A lone lysine near the N terminus stands out in a binding site otherwise built largely from C-terminal helices rich in leucine, isoleucine and aromatic side chains. It belongs to the target, a BlaI/MecI/CopY family transcriptional regulator from Lachnospiraceae, and the binder is a 64-residue minibinder with two helices facing the site. All structures and binding effects here come from computational prediction, and none is measured.

Target: MKTKVSGAELEILEYLWKVREACTFAALLYHFNTVKNKQWCRQTLNTCLLRLKKRGLLQQDKIGTKSFYTPTLTRVEYEQKCAEEILQEAYGGTLANFIAALTGKDSITEIDKDELLDYILSRK

Starting binder: VMSPRARRRRELEELRAQLRSYFDERMRRRKQSGGSPHDGVTDRDLRLVYNFVMNLIDEALARQ

Predicted starting complex, target first:
């Protein structure tokens, strides 16, 4: 399952990381419609929350009739997982391909140095 | 003659400096060209991967 999200889903996670407490559906809808002026209908927010839950990024707990939402990862954990997946998906899982993207199209002359460092990095 | 541990530390520090230089230059060029990525990798994605790699280097240096 791809961890990286964007758009509305990322904005929801960023808000939850900022407030550092569980939020109800109503509190989230209020924040994004009143503070952020997003003009979301309930279905839009519900779809985003369901997608985040399916990806394992959000936990829902029901207390009585209310649902409370919390992130499953800290921002740092999320960013680390995203970086690992981007490296695997976009760069073929090697640092050499990432370095080639940084420098343009050509591999750098010390690619063998990269293979040593790939070993170090893979051992995290 | 340098010990193997000292050589590894030097190599990690040199790579860290090289990656920093490449990253800074790439970001400068993207700003000059209007900041629109055409290679399918966003500036945010590139920064995420760069920060991850730099953290791995720093952790490896801490183990030396």
């Amino acid at each position: 399952m791809k961890t990286k999200v964007s758009g509305a889903e990322l904005e929801i996670l960023e808000y939850l990381w900022k407030v550092r407490e569980a939020c109800t559906f109503a509190a989230l809808l209020y924040h994004f419609n009143t503070v952020k002026n997003k003009q979301w209908c309930r279905q839009t927010l519900n779809t985003c929350l369901l997608r985040l839950k399916k990806r394992g990024l959000l936990q829902q707990d029901k207390i009585g009739t209310k649902s409370f939402y919390t992130p499953t990862l800290t921002r740092v954990e999320y960013e680390q997982k995203c970086a690992e997946e981007i490296l695997q998906e976009a760069y073929g899982g090697t640092l050499a391909n990432f370095i080639a993207a940084l420098t343009g199209k050509d591999s750098i002359t010390e690619i063998d140095k990269d293979e040593l460092l790939d070993y170090i990095l893979s051992r995290k | 003659v340098m010990s193997p541990r000292a050589r590894r530390r030097r190599e990690l520090e040199e790579l860290r400096a090289q990656l920093r230089s490449y990253f800074d230059e790439r970001m400068r060029r993207r700003k000059q060209s209007g900041g629109s990525p055409h290679d399918g990798v966003t500036d945010r994605d590139l920064r995420l991967v760069y920060n991850f790699v730099m953290n791995l280097i720093d952790e490896a240096l801490a183990r030396q």

At the outset the lysine, target K4, forms a salt bridge with binder D45. The binder's first helix lies along target I99, L102, T103 and L117, while its second covers E79, A83, I86 and F98. Each mutant is made from, and compared with, the incumbent, meaning the best design so far.

Q: Binder V41, in a loop, only grazes target Y91, and Y50, in the second helix, only grazes target F98. What does V41M+Y50W do?

A: Predicted binding is essentially unchanged, and the starting design stays. M41 settles against Y91, while W50 remains at the fringe of F98. The added bulk appears to buy little.

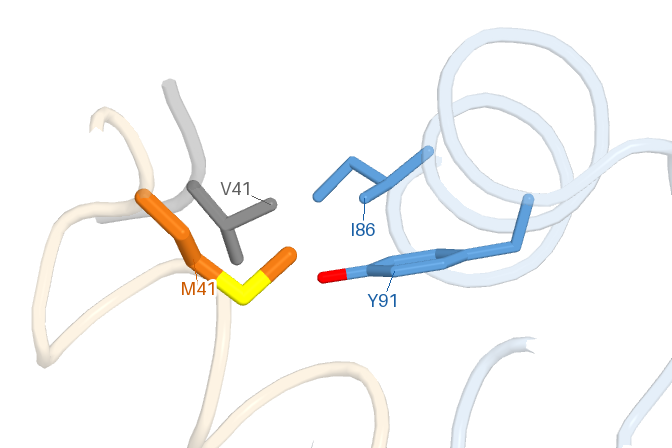
V41M beside target I86 and Y91, with the old side chain gray, the new one orange and target residues blue. Only one of the repeated predictions is pictured each time, with dashes for its possible hydrogen bonds; the discussion ignores those that don't recur across predictions.

Q: Binder F52, in the second helix, rests against target Q80, A83 and E84. What happens with F52Y?

A: This substitution is predicted to strengthen binding, and the mutant becomes the incumbent. Y52 keeps the same neighbors, but the binder repositions and its L48 gains target I86. A hydroxyl plausibly suits this partly polar patch, although no new hydrogen bond appears at this stage.

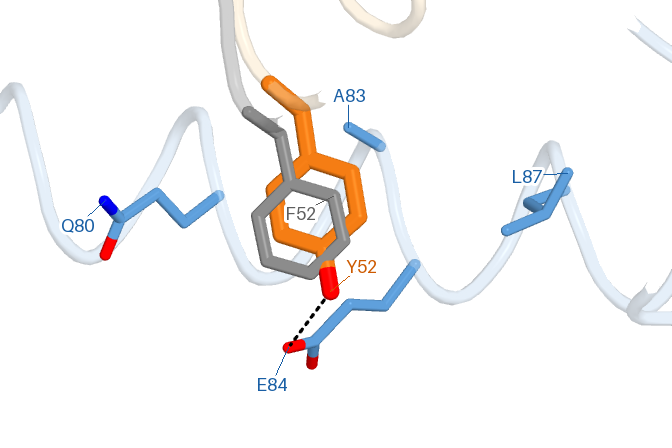
F52Y with target Q80, A83, E84 and L87.

Q: Binder R26, in the first helix, hydrogen-bonds to the backbone of target A101 and touches L102. How does R26E fare?

A: Binding is predicted to strengthen greatly, so E26 is carried forward. It keeps L102 and gives up the hydrogen bond. Binder E11 and L12 gain target L116, and binder A60 gains I120, while F23, V49 and L56 lose contacts. These exchanges do not clearly explain so large a gain. Possibly an acid steadies this arginine-rich helix and lets it seat better.

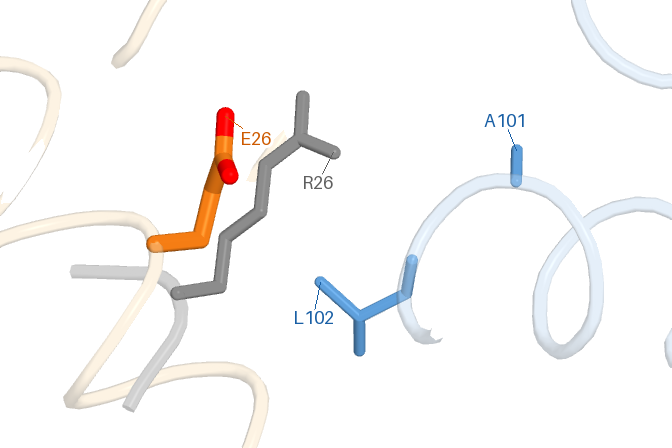
R26E with target A101 and L102.

Q: Binder A60, late in the second helix, sits against target Y119 and I120. What follows from A60M?

A: The prediction is weaker binding, and A60 stays. M60 touches Y119 but not I120. Binder R8 and L12 also lose Y119, and binder R63 ends up near the like charge of target R123. Methionine probably crowds a spot where alanine allows a close approach.

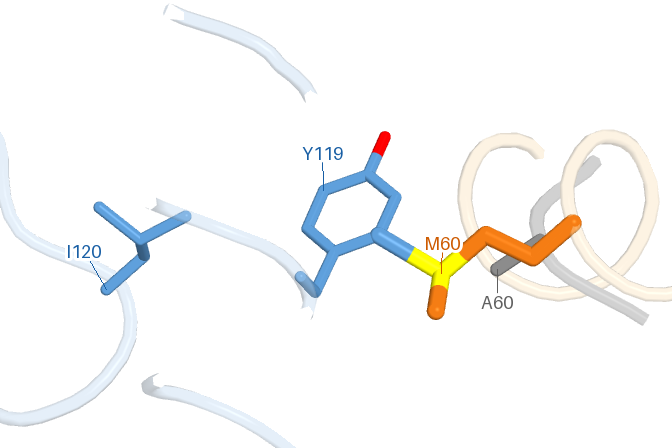
A60M with target Y119 and I120.

Q: Binder L12, in the first helix, contacts target L116, Y119 and I120. What is the effect of L12R?

A: L12R is predicted to weaken binding and is dropped. The arginine finds no stable partner, and binder E11, A60 and R63 each lose a contact nearby. A charged group seems a poor substitute for leucine against this hydrophobic patch.

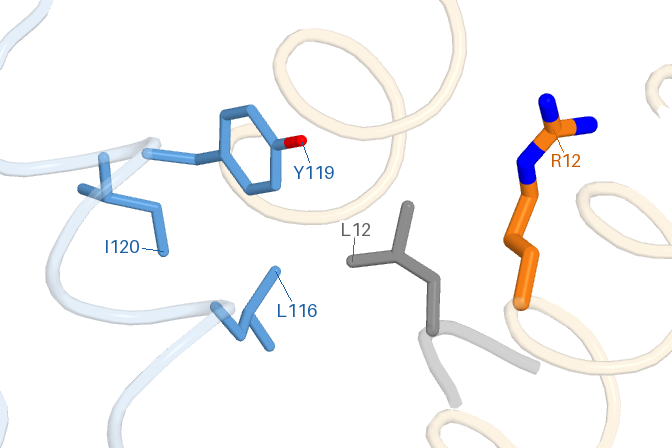
L12R with target L116, Y119 and I120.

Q: Binder R8, a turn earlier, leans on target Y119. How does R8V compare?

A: Predicted binding holds about level, and the incumbent stands. V8 meets target L121 as the binder slides, with binder E11 and L12 trading L116 for L117. One set of nonpolar contacts apparently replaces another of similar worth.

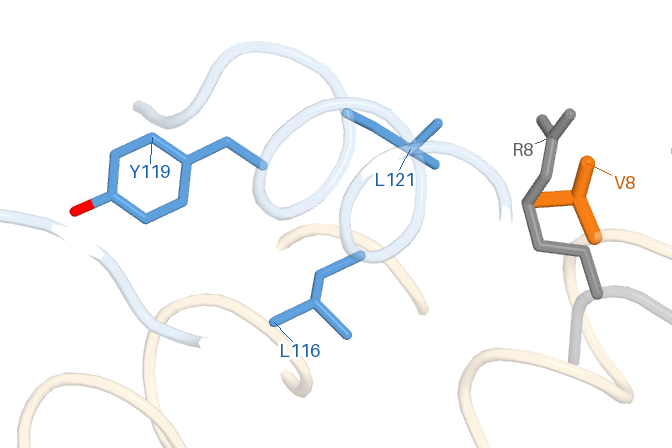
R8V with target L116, Y119 and L121.

Q: Binder R8 touches target Y119, while D45, in the second helix, pairs with target K4 and touches I86. What does R8F+D45S do?

A: The pair is predicted to weaken binding, so neither is kept. F8 reaches both L116 and Y119, and S45 retains I86, but the salt bridge is gone, as is binder R63's hydrogen bond to the I120 backbone. Losing the charge pair is a likely cost, though the substitutions cannot be judged separately.

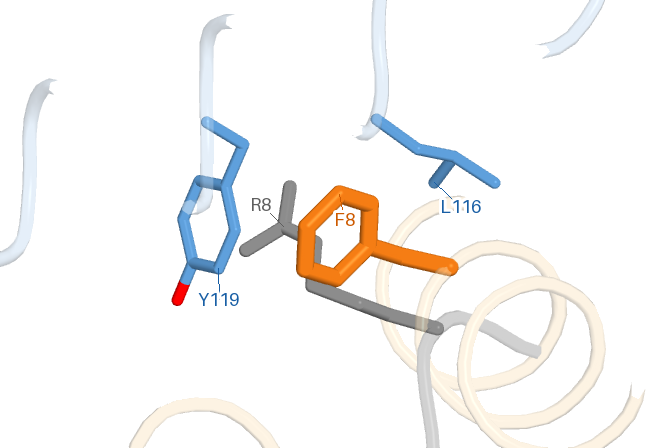
R8F with target L116 and Y119.

Q: Binder L12 still lies against target L116, Y119 and I120. What about L12H?

A: Weaker binding is predicted, and leucine remains. H12 makes no lasting contact, and the binder moves, its R8 and A60 losing target Y119. Together with L12R, this suggests that the patch prefers a nonpolar partner.

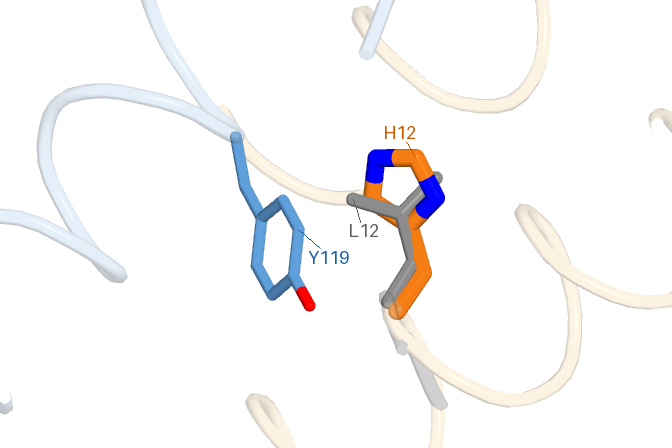
L12H near target Y119, with the old binder laid onto the new pose.

Q: In the incumbent, binder loop residue V41 rests on target Y91. What comes of V41H?

A: Predicted binding weakens sharply, and the mutant is set aside. H41 touches A90 instead, and the binder is displaced. It gains some contacts along its second helix, but R8, E11 and L12 lose theirs with target Y119 or L116. Since methionine was tolerated in an earlier pair, histidine's polarity or rigid ring is a likelier problem than size alone.

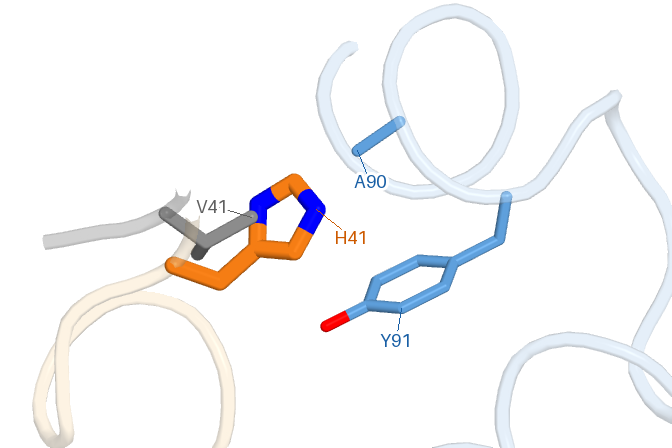
V41H with target A90 and Y91.

Q: In the binder's second helix, L48 contacts target E79 and I86, and R63 hydrogen-bonds to the backbone of Y119, I120 and S122. How does L48E+R63Y perform?

A: It is predicted to weaken binding severely and is discarded. The binder can no longer be placed reliably, so new contacts are unknown. E48 would put an acid near E79, and tyrosine could hardly reproduce arginine's hydrogen bonds. Either or both may be responsible.

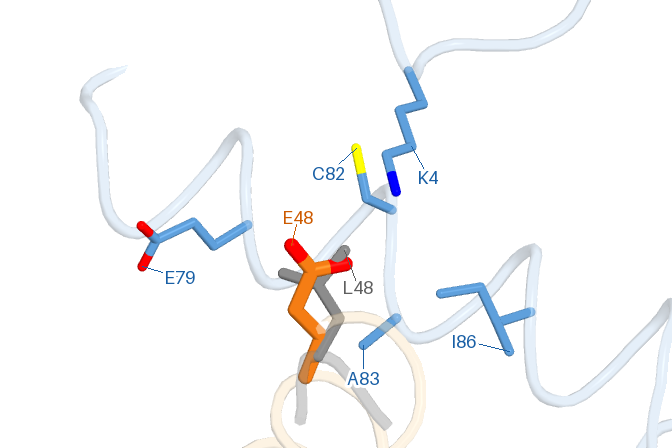
L48E with target K4, E79, C82, A83 and I86.

Q: Binder R44, early in the second helix, lies against the like-charged target K4 and hydrogen-bonds to the backbone of target V5. What does R44K change?

A: There is no appreciable change in predicted binding, and R44 stays. K44 has no consistent target contact. Losing the hydrogen bond may be offset by relief from charge repulsion.

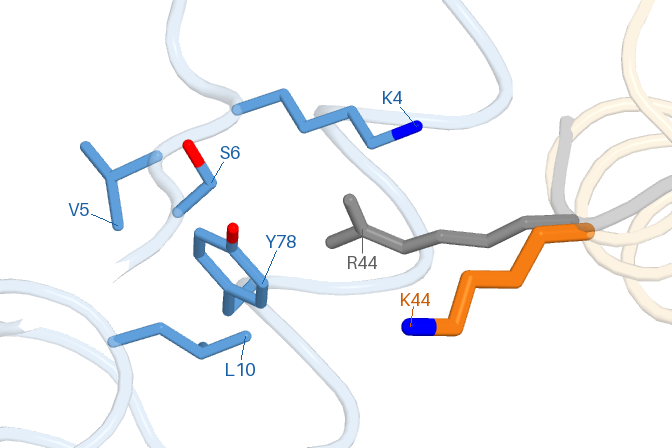
R44K with target K4, V5, S6, L10 and Y78.

Q: Binder R8 touches target Y119, and V49, in the second helix, sits against target I86 and F98. What results from R8Q+V49L?

A: These substitutions are predicted to weaken binding, and the incumbent is retained. Q8 keeps Y119, while L49 contacts A83, L87, Y91 and F98 but leaves I86. Farther off, binder E11 and L12 lose target L116. The longer leucine may pry the binder from its seat, though its effect is not isolated.

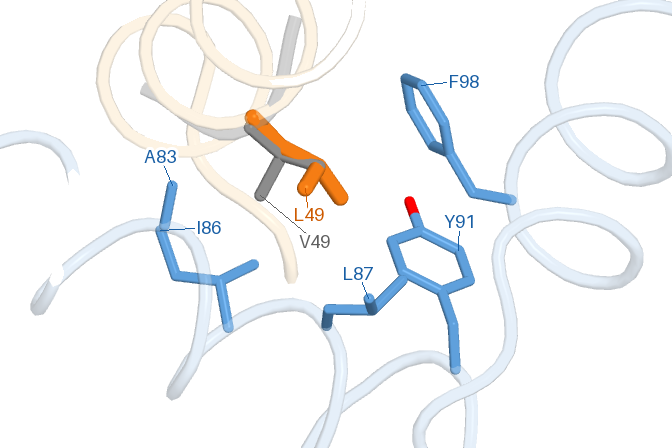
V49L with target A83, I86, L87, Y91 and F98.

Q: In the binder's first helix, L19 touches target I99, and Y22 touches L102 and T103. What is the outcome of L19F+Y22H?

A: Binding is expected to weaken, so both are left behind. F19 spreads over F98, I99 and L102, and H22 keeps tyrosine's partners. However, binder L12 loses target L116, A60 loses I120, and R63 loses its bond to the Y119 backbone. Local gains may come at the expense of the fit elsewhere, with neither substitution singled out.

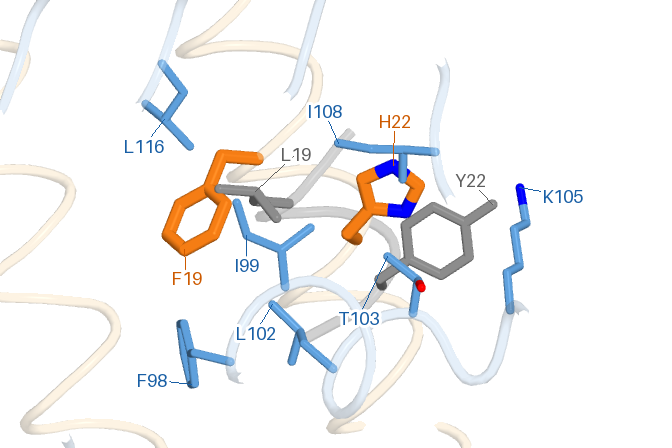
L19F+Y22H with target F98, I99, L102 and T103 among the surrounding residues.

Q: Binder V49 fits against target I86 and F98. How does V49W do?

A: A steep loss of binding is predicted, and valine stays. No trustworthy arrangement of the complex emerges. Tryptophan is probably too large for this space, a reading consistent with the mutant containing V49L.

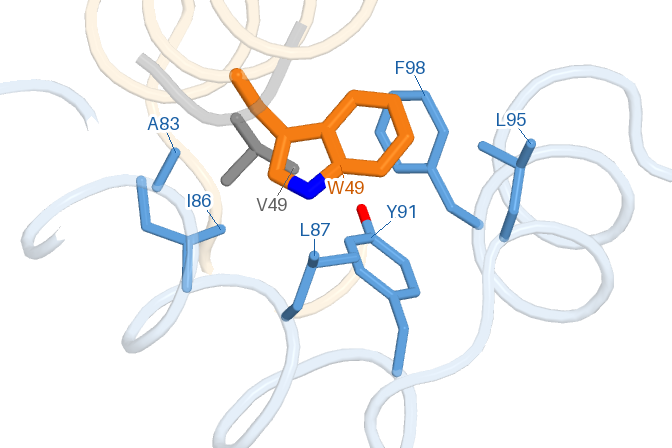
V49W with target A83, I86, L87, Y91, L95 and F98.

Q: Binder Y52 lies on target Q80, A83 and E84, while I57, farther along the same helix, just brushes target I120. What does Y52W+I57T bring?

A: The pair is predicted to weaken binding drastically and is not kept. The binder's placement becomes too uncertain to assign contacts. The larger ring may not fit at 52, or threonine may destabilize the helix, and this mutant cannot distinguish the two.

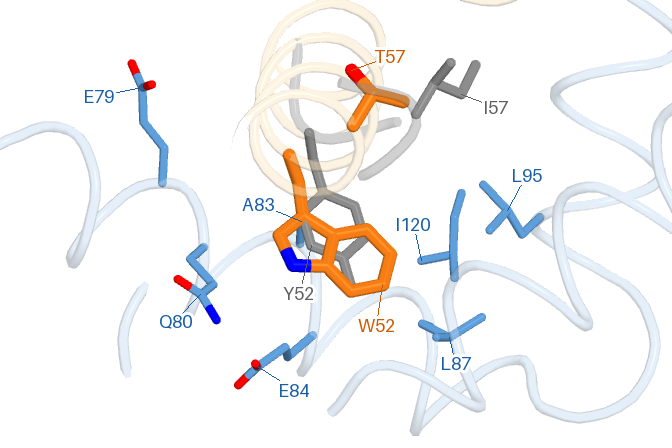
Y52W+I57T with target Q80, A83, E84 and I120 among the surrounding residues.

Q: Binder E11, in the first helix, touches target L116. What happens with E11A?

A: Predicted binding is much the same, leaving the incumbent in place. A11 still touches L116, which suggests that the contact needs only the base of the side chain.

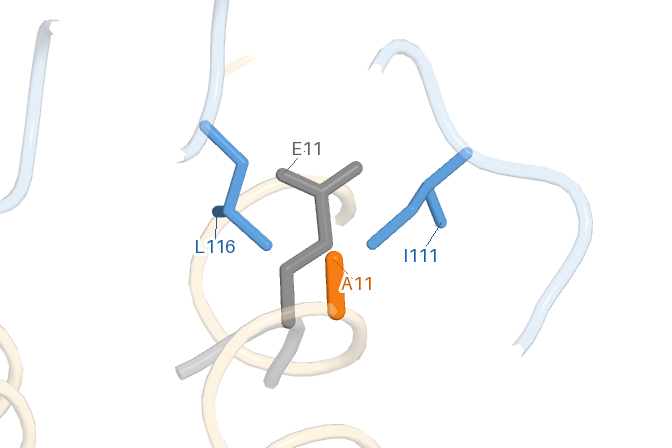
E11A with target I111 and L116.

Q: Binder L56, in the second helix, contacts target L95. How does L56V turn out?

A: It is predicted to weaken binding, so L56 stays. V56 meets I120 instead of L95, while binder L15 loses target L116, A60 loses I120, and R63 approaches target R123. Valine likely lacks the reach needed for L95 and is also less favorable in a helix.

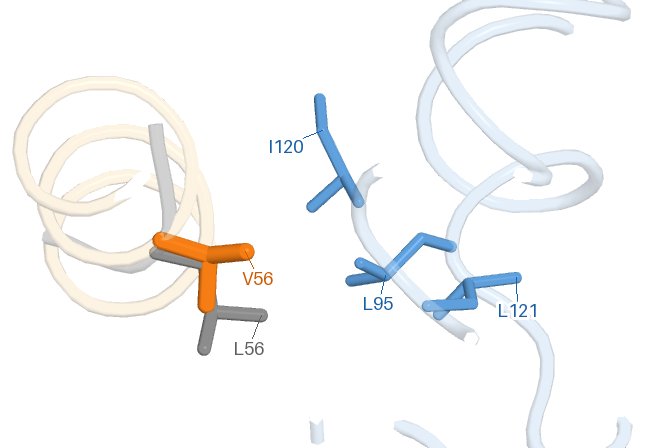
L56V with target L95, I120 and L121.

Q: Binder Y22 touches target L102 and T103, and R44 sits against target K4 while bonding to the V5 backbone. What does Y22A+R44E do?

A: Stronger binding is predicted, and this mutant becomes the incumbent. A22 keeps both partners, and E44 forms a salt bridge with K4. Binder Y52 gains a hydrogen bond to target E84, while R63 loses its bond to the I120 backbone. Turning repulsion into attraction is an appealing explanation, but neither substitution was tested alone.

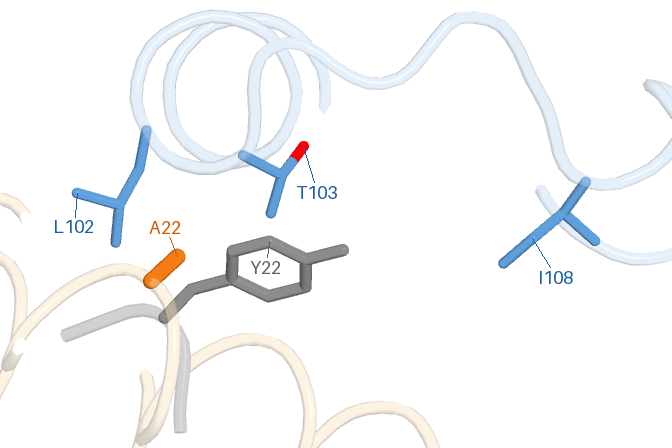
Y22A with target L102, T103 and I108.

The best design overall carries Y22A+R26E+R44E+F52Y. It is predicted to bind far more strongly than the starting binder, with a confidently modelled interface.

Final binder: VMSPRARRRRELEELRAQLRSAFDEEMRRRKQSGGSPHDGVTDEDLRLVYNYVMNLIDEALARQ

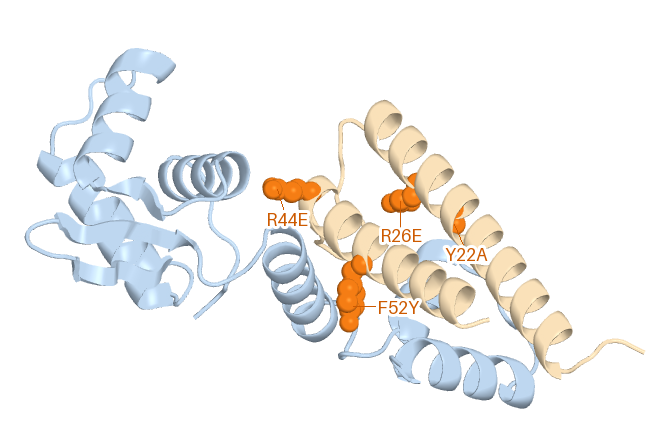
The final complex, with the target pale blue, the binder pale orange and the side chains that differ from the start shown as orange spheres.

For this target, the predictions favor nonpolar side chains of well-matched size. On the binder, that means leucine at 12 against target L116, Y119 and I120, alanine at 60 beside it, valine at 49 against I86 and F98, leucine at 56 reaching L95, and a nonpolar residue at 41 next to Y91. Tyrosine is favored at 52, by target Q80 and E84, and glutamate over arginine at 26, near L102.

Evidence from paired substitutions is less certain, but supports acids at binder 44 and 45 facing target K4, keeping L19, L48 and R63, and allowing alanine at 22. Binder positions 8 and 11 tolerate valine and alanine respectively. The predictions argue against arginine or histidine at 12, histidine at 41, extra bulk at 49 or 60, and a shorter side chain at 56.